User: How does this 93-residue minibinder sit on its target, a bacterial transcriptional activator domain-containing protein from Brevundimonas sp.?

Target: DDALTLYRLGRLLARRGDHAEAAPLFSRSVAIEPWGENAWMKLALSLQALGDDAAALKACREVVRLQPENEEAKRLTLQLVLSTQRAPAAIRLSSGQPAGVAFSGGPTPDWMRIGPAAGAPLKPSARPHTPEARA

Starting binder: MSREEVKKVLSEVFSLAGKEPSEESIDKMVDLLLEGSEESFLKLVKIMASELKGINPKAKEILKEIAEKARFGEEYSPRDELNMIRYYFEKLK

In silico complex, binder last:
Amino acid sequence: DDALTLYRLGRLLARRGDHAEAAPLFSRSVAIEPWGENAWMKLALSLQALGDDAAALKACREVVRLQPENEEAKRLTLQLVLSTQRAPAAIRLSSGQPAGVAFSGGPTPDWMRIGPAAGAPLKPSARPHTPEARA
Amino acid sequence: MSREEVKKVLSEVFSLAGKEPSEESIDKMVDLLLEGSEESFLKLVKIMASELKGINPKAKEILKEIAEKARFGEEYSPRDELNMIRYYFEKLK
């Protein structure tokens, strides 16, 4: 599988609203080609649609790092920052924690792990998933 | 991407290899990148190889990767190619 094929398939799924299926494909795409700005952006949008605003923010920050002039990505970053700051603890605890699990070493789906090594695809913006860096 | 943005990024990318190509060389590489054909990209890689000859022992390997990862045609994006080139030049450090 190559990054372009994964990206194209992910786009088809995302157009149908199948974000749960699309996000893993985008994630695999950026693991292969971490410079893939469009794949990072689509990953961010699919993660947002799934309610995982924290993971979406991480992906969106990669878009901004790759293209600092991307106004859509900057707008989405602000939106996601505000959304993650407003998430009440009750939602985190009572509604089945979709957003934050990627940080704590909880149930992190394989597609949410970016690259086989934690640092490779995120090196310029280096965001370890946990303090232990096991994921 | 504007021509000026491409030139700035390409100059920054060569700084990672410790190289400051001539204005003529940079301008030529910018033109080739913006053309976006396979032929123009191969010429671009040859110029990069010439600029890095003898400077960095990892240069040959990263240029091989850059050539293998390049894309062309309707989905060509100069920004994506520059991001890819930067990614591999960062490995020189």

Reply: The structures and outcomes here are all computed, with nothing measured. The binder leans mainly on its fifth helix, where Met84, Tyr87 and Tyr88 gather around the target's Trp35, joined by Lys69 from helix 4. Binder Asn83 rests against target Leu66, and Arg79 forms a salt bridge with target Glu37. In the preceding loop, Arg71 and Glu75 pair with target Glu33 and Arg8. Binder Glu5 and Asp80 lie near target Glu69 and Glu37, respectively.

User: Suppose p.Asn83Val is introduced into the binder. What happens to binding?

Reply: It probably weakens. Asn83 touches target Leu66, but with valine the binder has no reliable placement. A branched, nonpolar side chain may suit this helical position poorly.

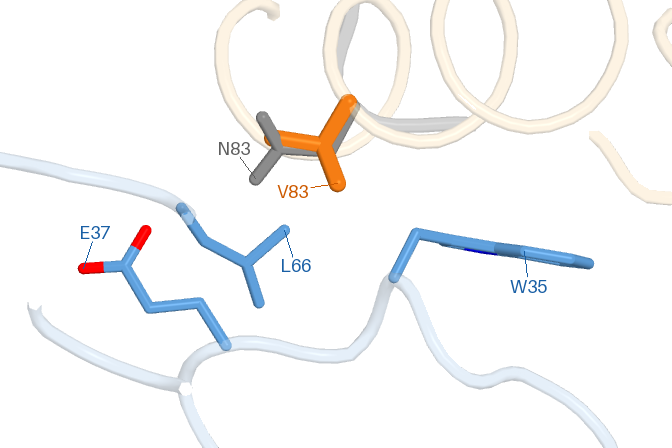
Here p.Asn83Val appears with the old side chain gray, the new orange, and target Trp35, Glu37 and Leu66 blue. Here and below, any dashes link polar atoms that lie close in one sampled model; some don't hold up in repeat predictions, and the text doesn't count them.

User: What's the verdict on p.Met84Phe?

Reply: Unfavorable: predicted binding is weaker than the start's. Flexible methionine lies against target Trp35, and a rigid ring may fit less easily, though this variant's docking is uncertain.

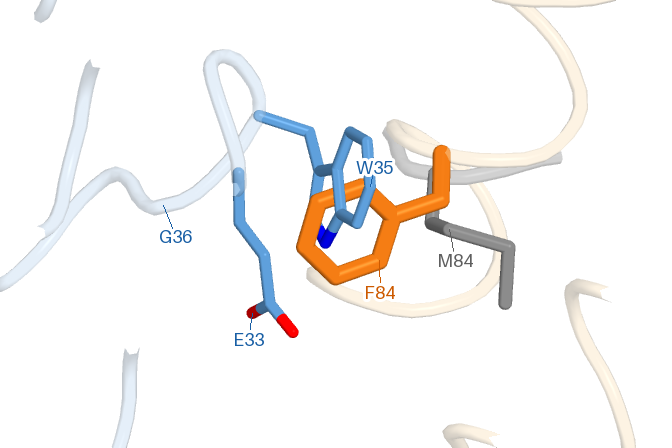
The p.Met84Phe variant is overlaid on the earlier pose, beside target Glu33, Trp35 and Gly36.

User: Is p.Met84Arg likely to be harmful?

Reply: Yes, likely harmful. No dependable arrangement emerges, perhaps because a charged group replaces a nonpolar neighbor of target Trp35.

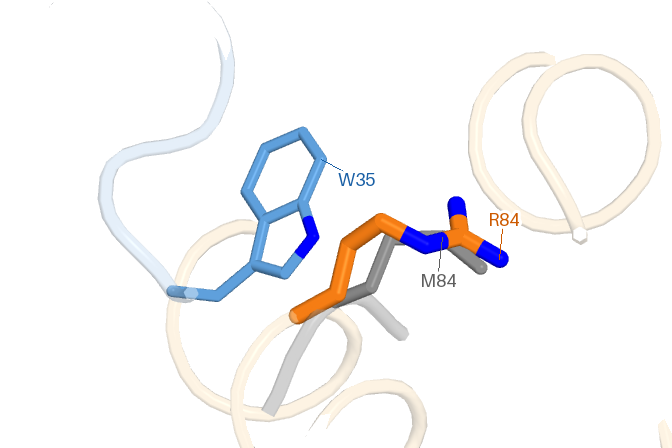
The p.Met84Arg change is shown with target Trp35.

User: Is binding lower or higher after p.Met84Tyr?

Reply: Much lower, as modelled, with the binder's position unresolved. All three replacements are larger than methionine, which suggests limited room beside target Trp35.

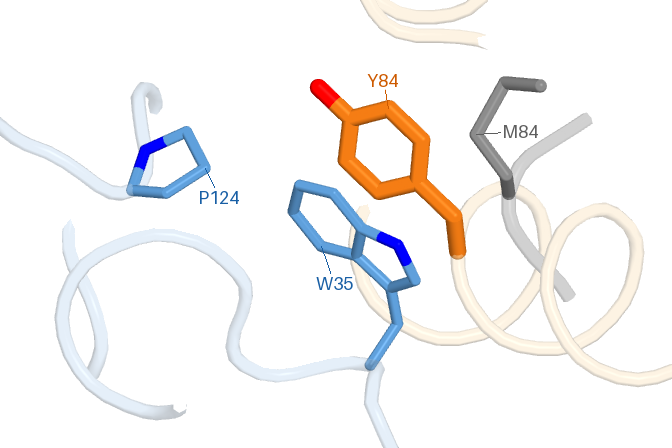
The p.Met84Tyr change is shown with target Trp35 and Pro124.

User: Can p.Lys69Tyr be regarded as beneficial?

Reply: No, it is predicted to be detrimental. Lysine's long chain in helix 4 leans on target Trp35. A ring may not reproduce that fit, but the new geometry is too uncertain to tell.

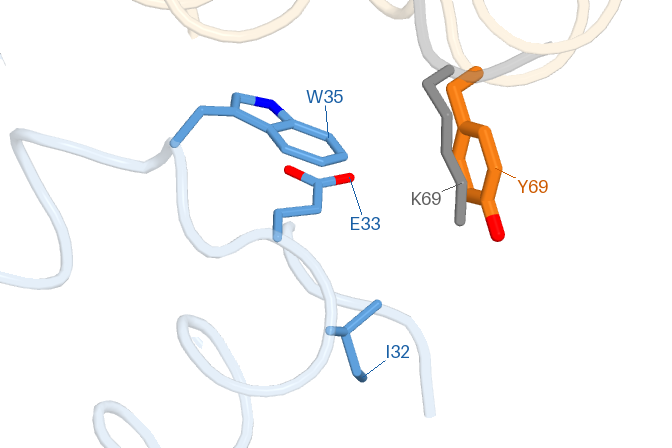
Target Ile32, Glu33 and Trp35 accompany p.Lys69Tyr.

User: Real talk, is p.Arg79Val bad news?

Reply: Yes, predicted binding suffers greatly. Arginine pairs with target Glu37 and touches Gln67. Valine has neither the charge nor the reach, which plausibly explains why the variant finds no clear seat.

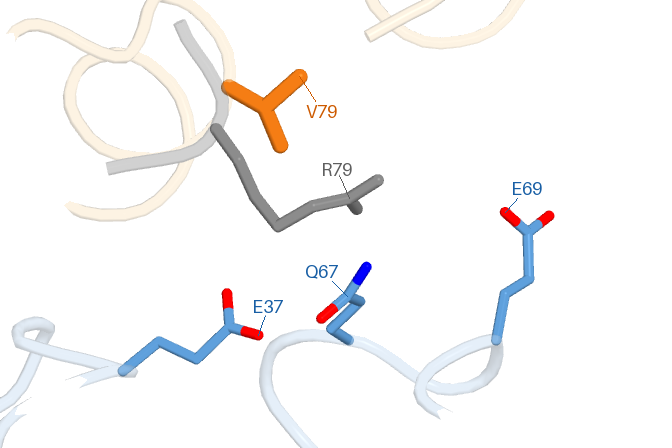
The p.Arg79Val variant is overlaid on the earlier pose, beside target Glu37, Gln67 and Glu69.

User: Suppose the binder's loop carries p.Arg71Leu. What happens?

Reply: Binding probably weakens sharply. Arginine contacts target Leu4 and bridges to Glu33. Leucine could offer nonpolar contact but no ion pair, and its complex is poorly defined.

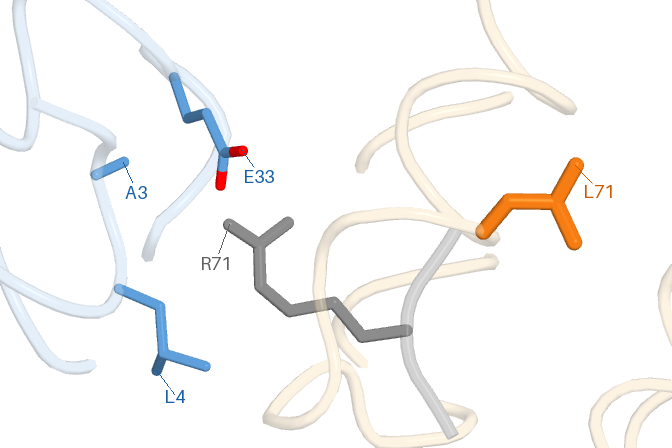
The p.Arg71Leu variant is overlaid on the earlier pose, beside target Ala3, Leu4 and Glu33.

User: What's the verdict on p.Tyr88Gln?

Reply: Unfavorable: weaker binding is expected. The change removes an aromatic ring that meets target Trp35. Glutamine probably offers less packing surface, although its placement is unreliable.

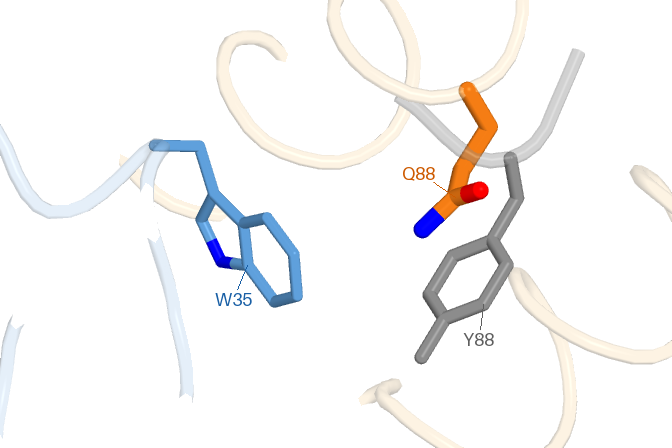
The p.Tyr88Gln change is shown with target Trp35.

User: Is p.Arg71Ile likely to be harmful?

Reply: Yes, likely very harmful. Like leucine, isoleucine leaves the docking in doubt. Nonpolar bulk near target Leu4 apparently cannot replace the positive charge facing Glu33.

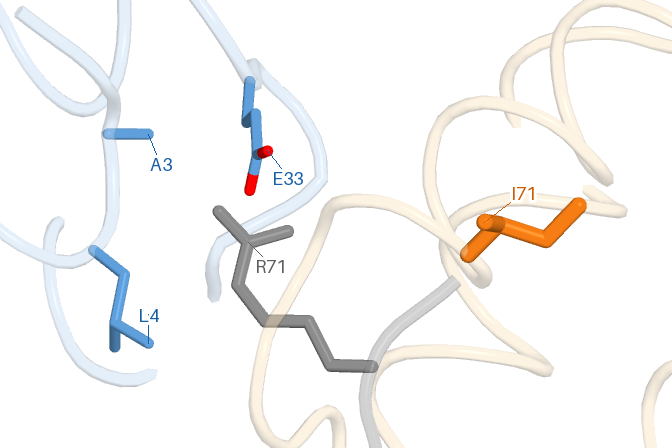
The p.Arg71Ile variant is overlaid on the earlier pose, beside target Ala3, Leu4 and Glu33.

User: Is binding lower or higher after p.Asn83Ile?

Reply: Lower, by prediction, with no trustworthy new contacts to read. Although Asn83 neighbors the target's nonpolar Leu66, both valine and isoleucine lose ground, suggesting that its polar amide matters.

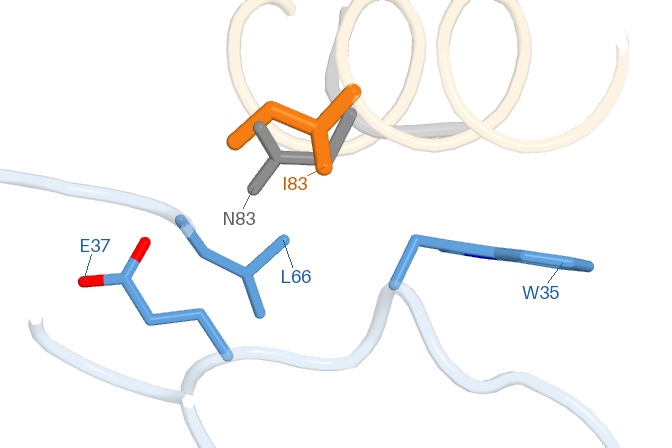
The p.Asn83Ile variant is overlaid on the earlier pose, beside target Trp35, Glu37 and Leu66.

User: Can p.Lys69Thr be regarded as beneficial?

Reply: No, its computed effect is detrimental, and the start remains the running best. The binder's position is again unclear. Perhaps neither threonine nor tyrosine can lie along target Trp35 as flexible lysine does.

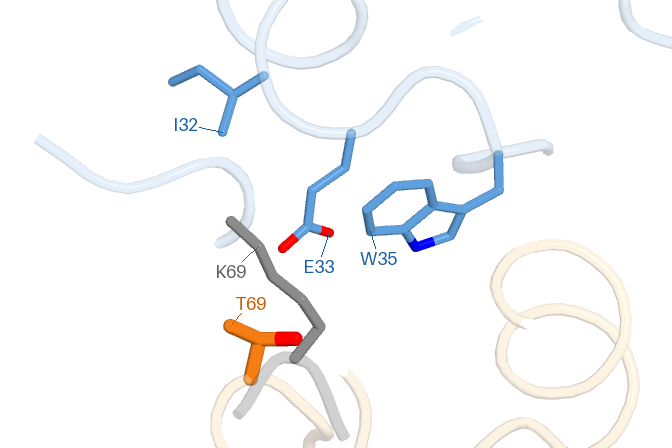
The p.Lys69Thr variant is overlaid on the earlier pose, beside target Ile32, Glu33 and Trp35.

User: Is p.Asp80Thr bad news for binding?

Reply: No, good news: predicted binding rises greatly. Aspartate in helix 5 holds a negative charge near target Glu37, whereas threonine hydrogen-bonds to it, presumably turning repulsion into attraction. The binder shifts, and its Arg79 now presses against target Glu37 and Leu66 and bonds to the Leu66 backbone. This variant becomes the running best, on which the next change is made.

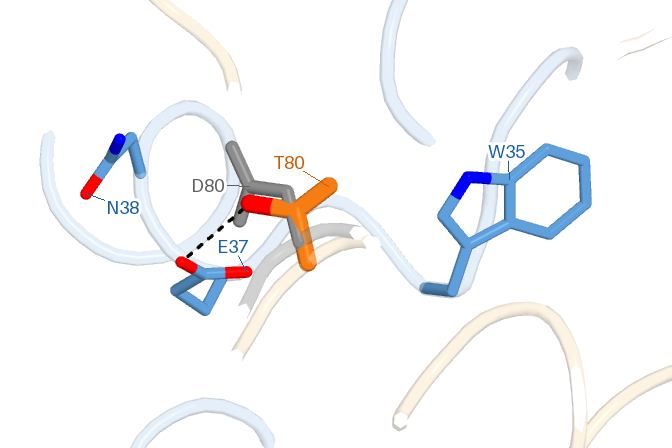
Target Trp35, Glu37 and Asn38 accompany p.Asp80Thr.

User: Suppose p.Arg79Lys is added. What happens?

Reply: Binding probably weakens a great deal. In the running best, Arg79 touches target Glu37, Leu66 and Gln67, bonds to the Leu66 backbone and pairs with Glu69. Lysine keeps only the Gln67 contact, and binder Asn83 loses its own bond to the Leu66 backbone. Charge alone seems insufficient without arginine's broad, hydrogen-bonding tip.

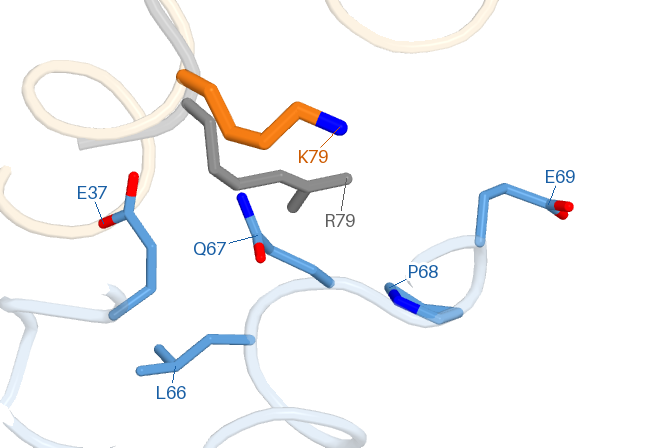
Target Glu37, Leu66, Gln67 and Glu69 accompany p.Arg79Lys.

User: What's the verdict on p.Met1His?

Reply: Unfavorable: modelled binding is weaker than the running best's. The binder's first residue only grazes target Glu69, and histidine makes no lasting contact. As the binder moves, its Tyr76 gains a hydrogen bond to target Glu33, while Arg79 loses packing against target Glu37 and Leu66. That loss may matter, but the contacts don't explain the movement.

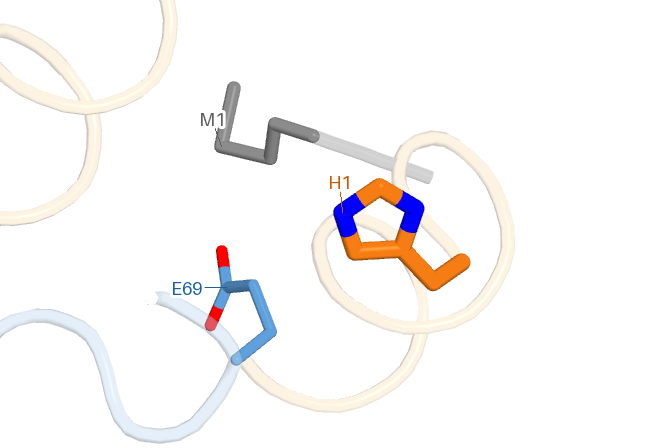
For p.Met1His, the old binder is overlaid on the new pose, beside target Glu69.

User: Is p.Arg71Lys likely to be harmful?

Reply: No, likely beneficial. In the running best, Arg71 no longer has a consistent partner, whereas lysine forms salt bridges with target Asp2 and Glu33. Binder Tyr76 also gains a hydrogen bond to target Glu33, and binder Asn83 gains one to the target's Trp35 backbone. Lysine's compact charged tip may fit these acids better. It joins Thr80 in the running best.

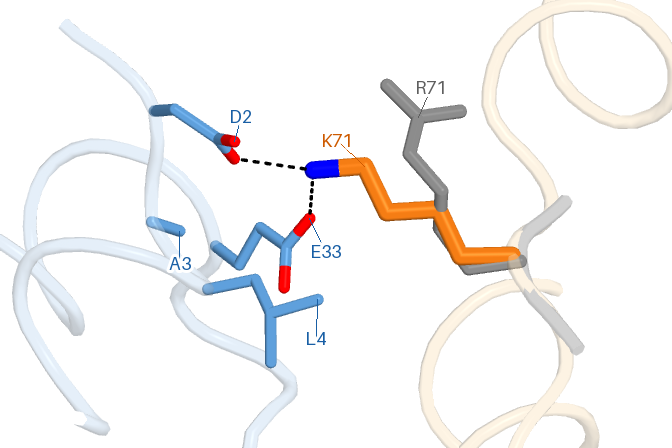
Target Asp2, Ala3, Leu4 and Glu33 accompany p.Arg71Lys.

User: Is binding lower or higher after p.Lys71Glu?

Reply: Far lower, as computed. Both salt bridges vanish, a negative charge sits near target Glu33, and binder Asn83 loses its bond to the target's Trp35 backbone. This acidic patch appears to need a positive partner, so Lys71 stays.

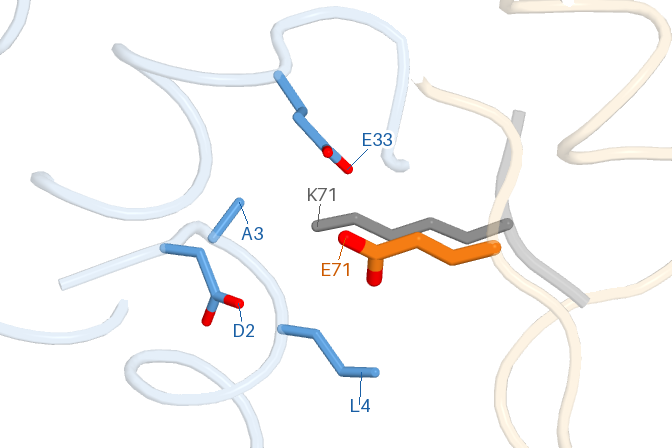
Target Asp2, Ala3, Leu4 and Glu33 accompany p.Lys71Glu.

User: Can p.Glu75Met be regarded as beneficial?

Reply: No, it is predicted to be strongly detrimental. This loop glutamate rests on target Leu4 and Tyr7, pairs with Arg8 and bonds through its backbone to Asn38. Methionine retains only the packing. The binder shifts, losing contacts that Lys71, Tyr76 and Asn83 make with target Glu33, Leu4 and Trp35, respectively. Binder Glu74 picks up target Arg8, apparently without compensating.

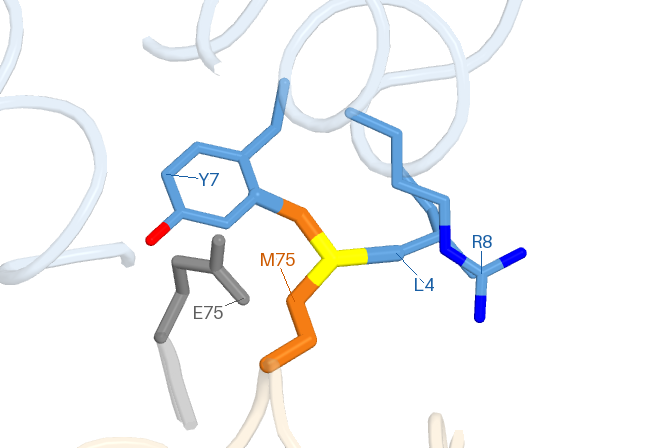
For p.Glu75Met, the old binder is overlaid on the new pose, beside target Leu4, Tyr7 and Arg8.

User: Which design is best overall?

Reply: The one carrying p.Arg71Lys + p.Asp80Thr, which has a confidently modelled interface and far better predicted binding than the start.

Its sequence: MSREEVKKVLSEVFSLAGKEPSEESIDKMVDLLLEGSEESFLKLVKIMASELKGINPKAKEILKEIAEKAKFGEEYSPRTELNMIRYYFEKLK

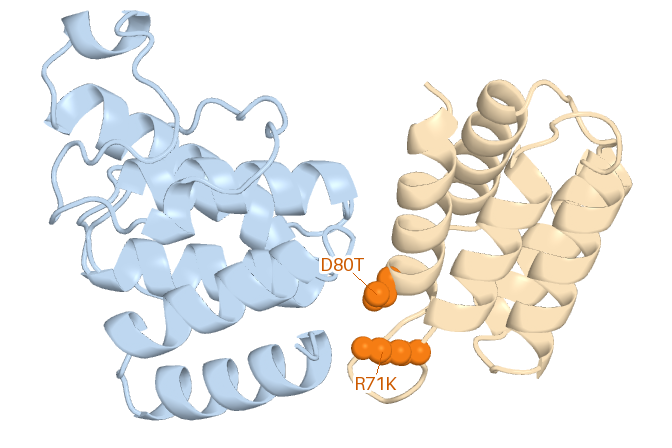
The whole complex shows the target in pale blue, the binder in pale orange, and the p.Arg71Lys + p.Asp80Thr side chains as orange spheres.

User: What does this target want from a binder?

Reply: The predictions favor a loop that matches the target's charges: lysine at binder position 71 for target Asp2 and Glu33, and glutamate at 75 for target Arg8. Binder Tyr76 and Ser77 add hydrogen bonds to target Glu33 and Glu37, though no variant tests them.

On helix 5, they favor arginine specifically at 79, a neutral hydrogen-bonding threonine at 80, and asparagine at 83, which bonds to target Glu37 and the backbones of Trp35 and Leu66. Around target Trp35, they favor flexible Met84 and aromatic Tyr88, alongside the untested Tyr87. Binder Lys69 also fares better than either replacement in the starting design.

They argue against acids facing target Glu33 or Glu37, larger side chains at binder position 84, and nonpolar replacements at 71, 75, 79 or 83, even where the neighboring target surface looks hydrophobic.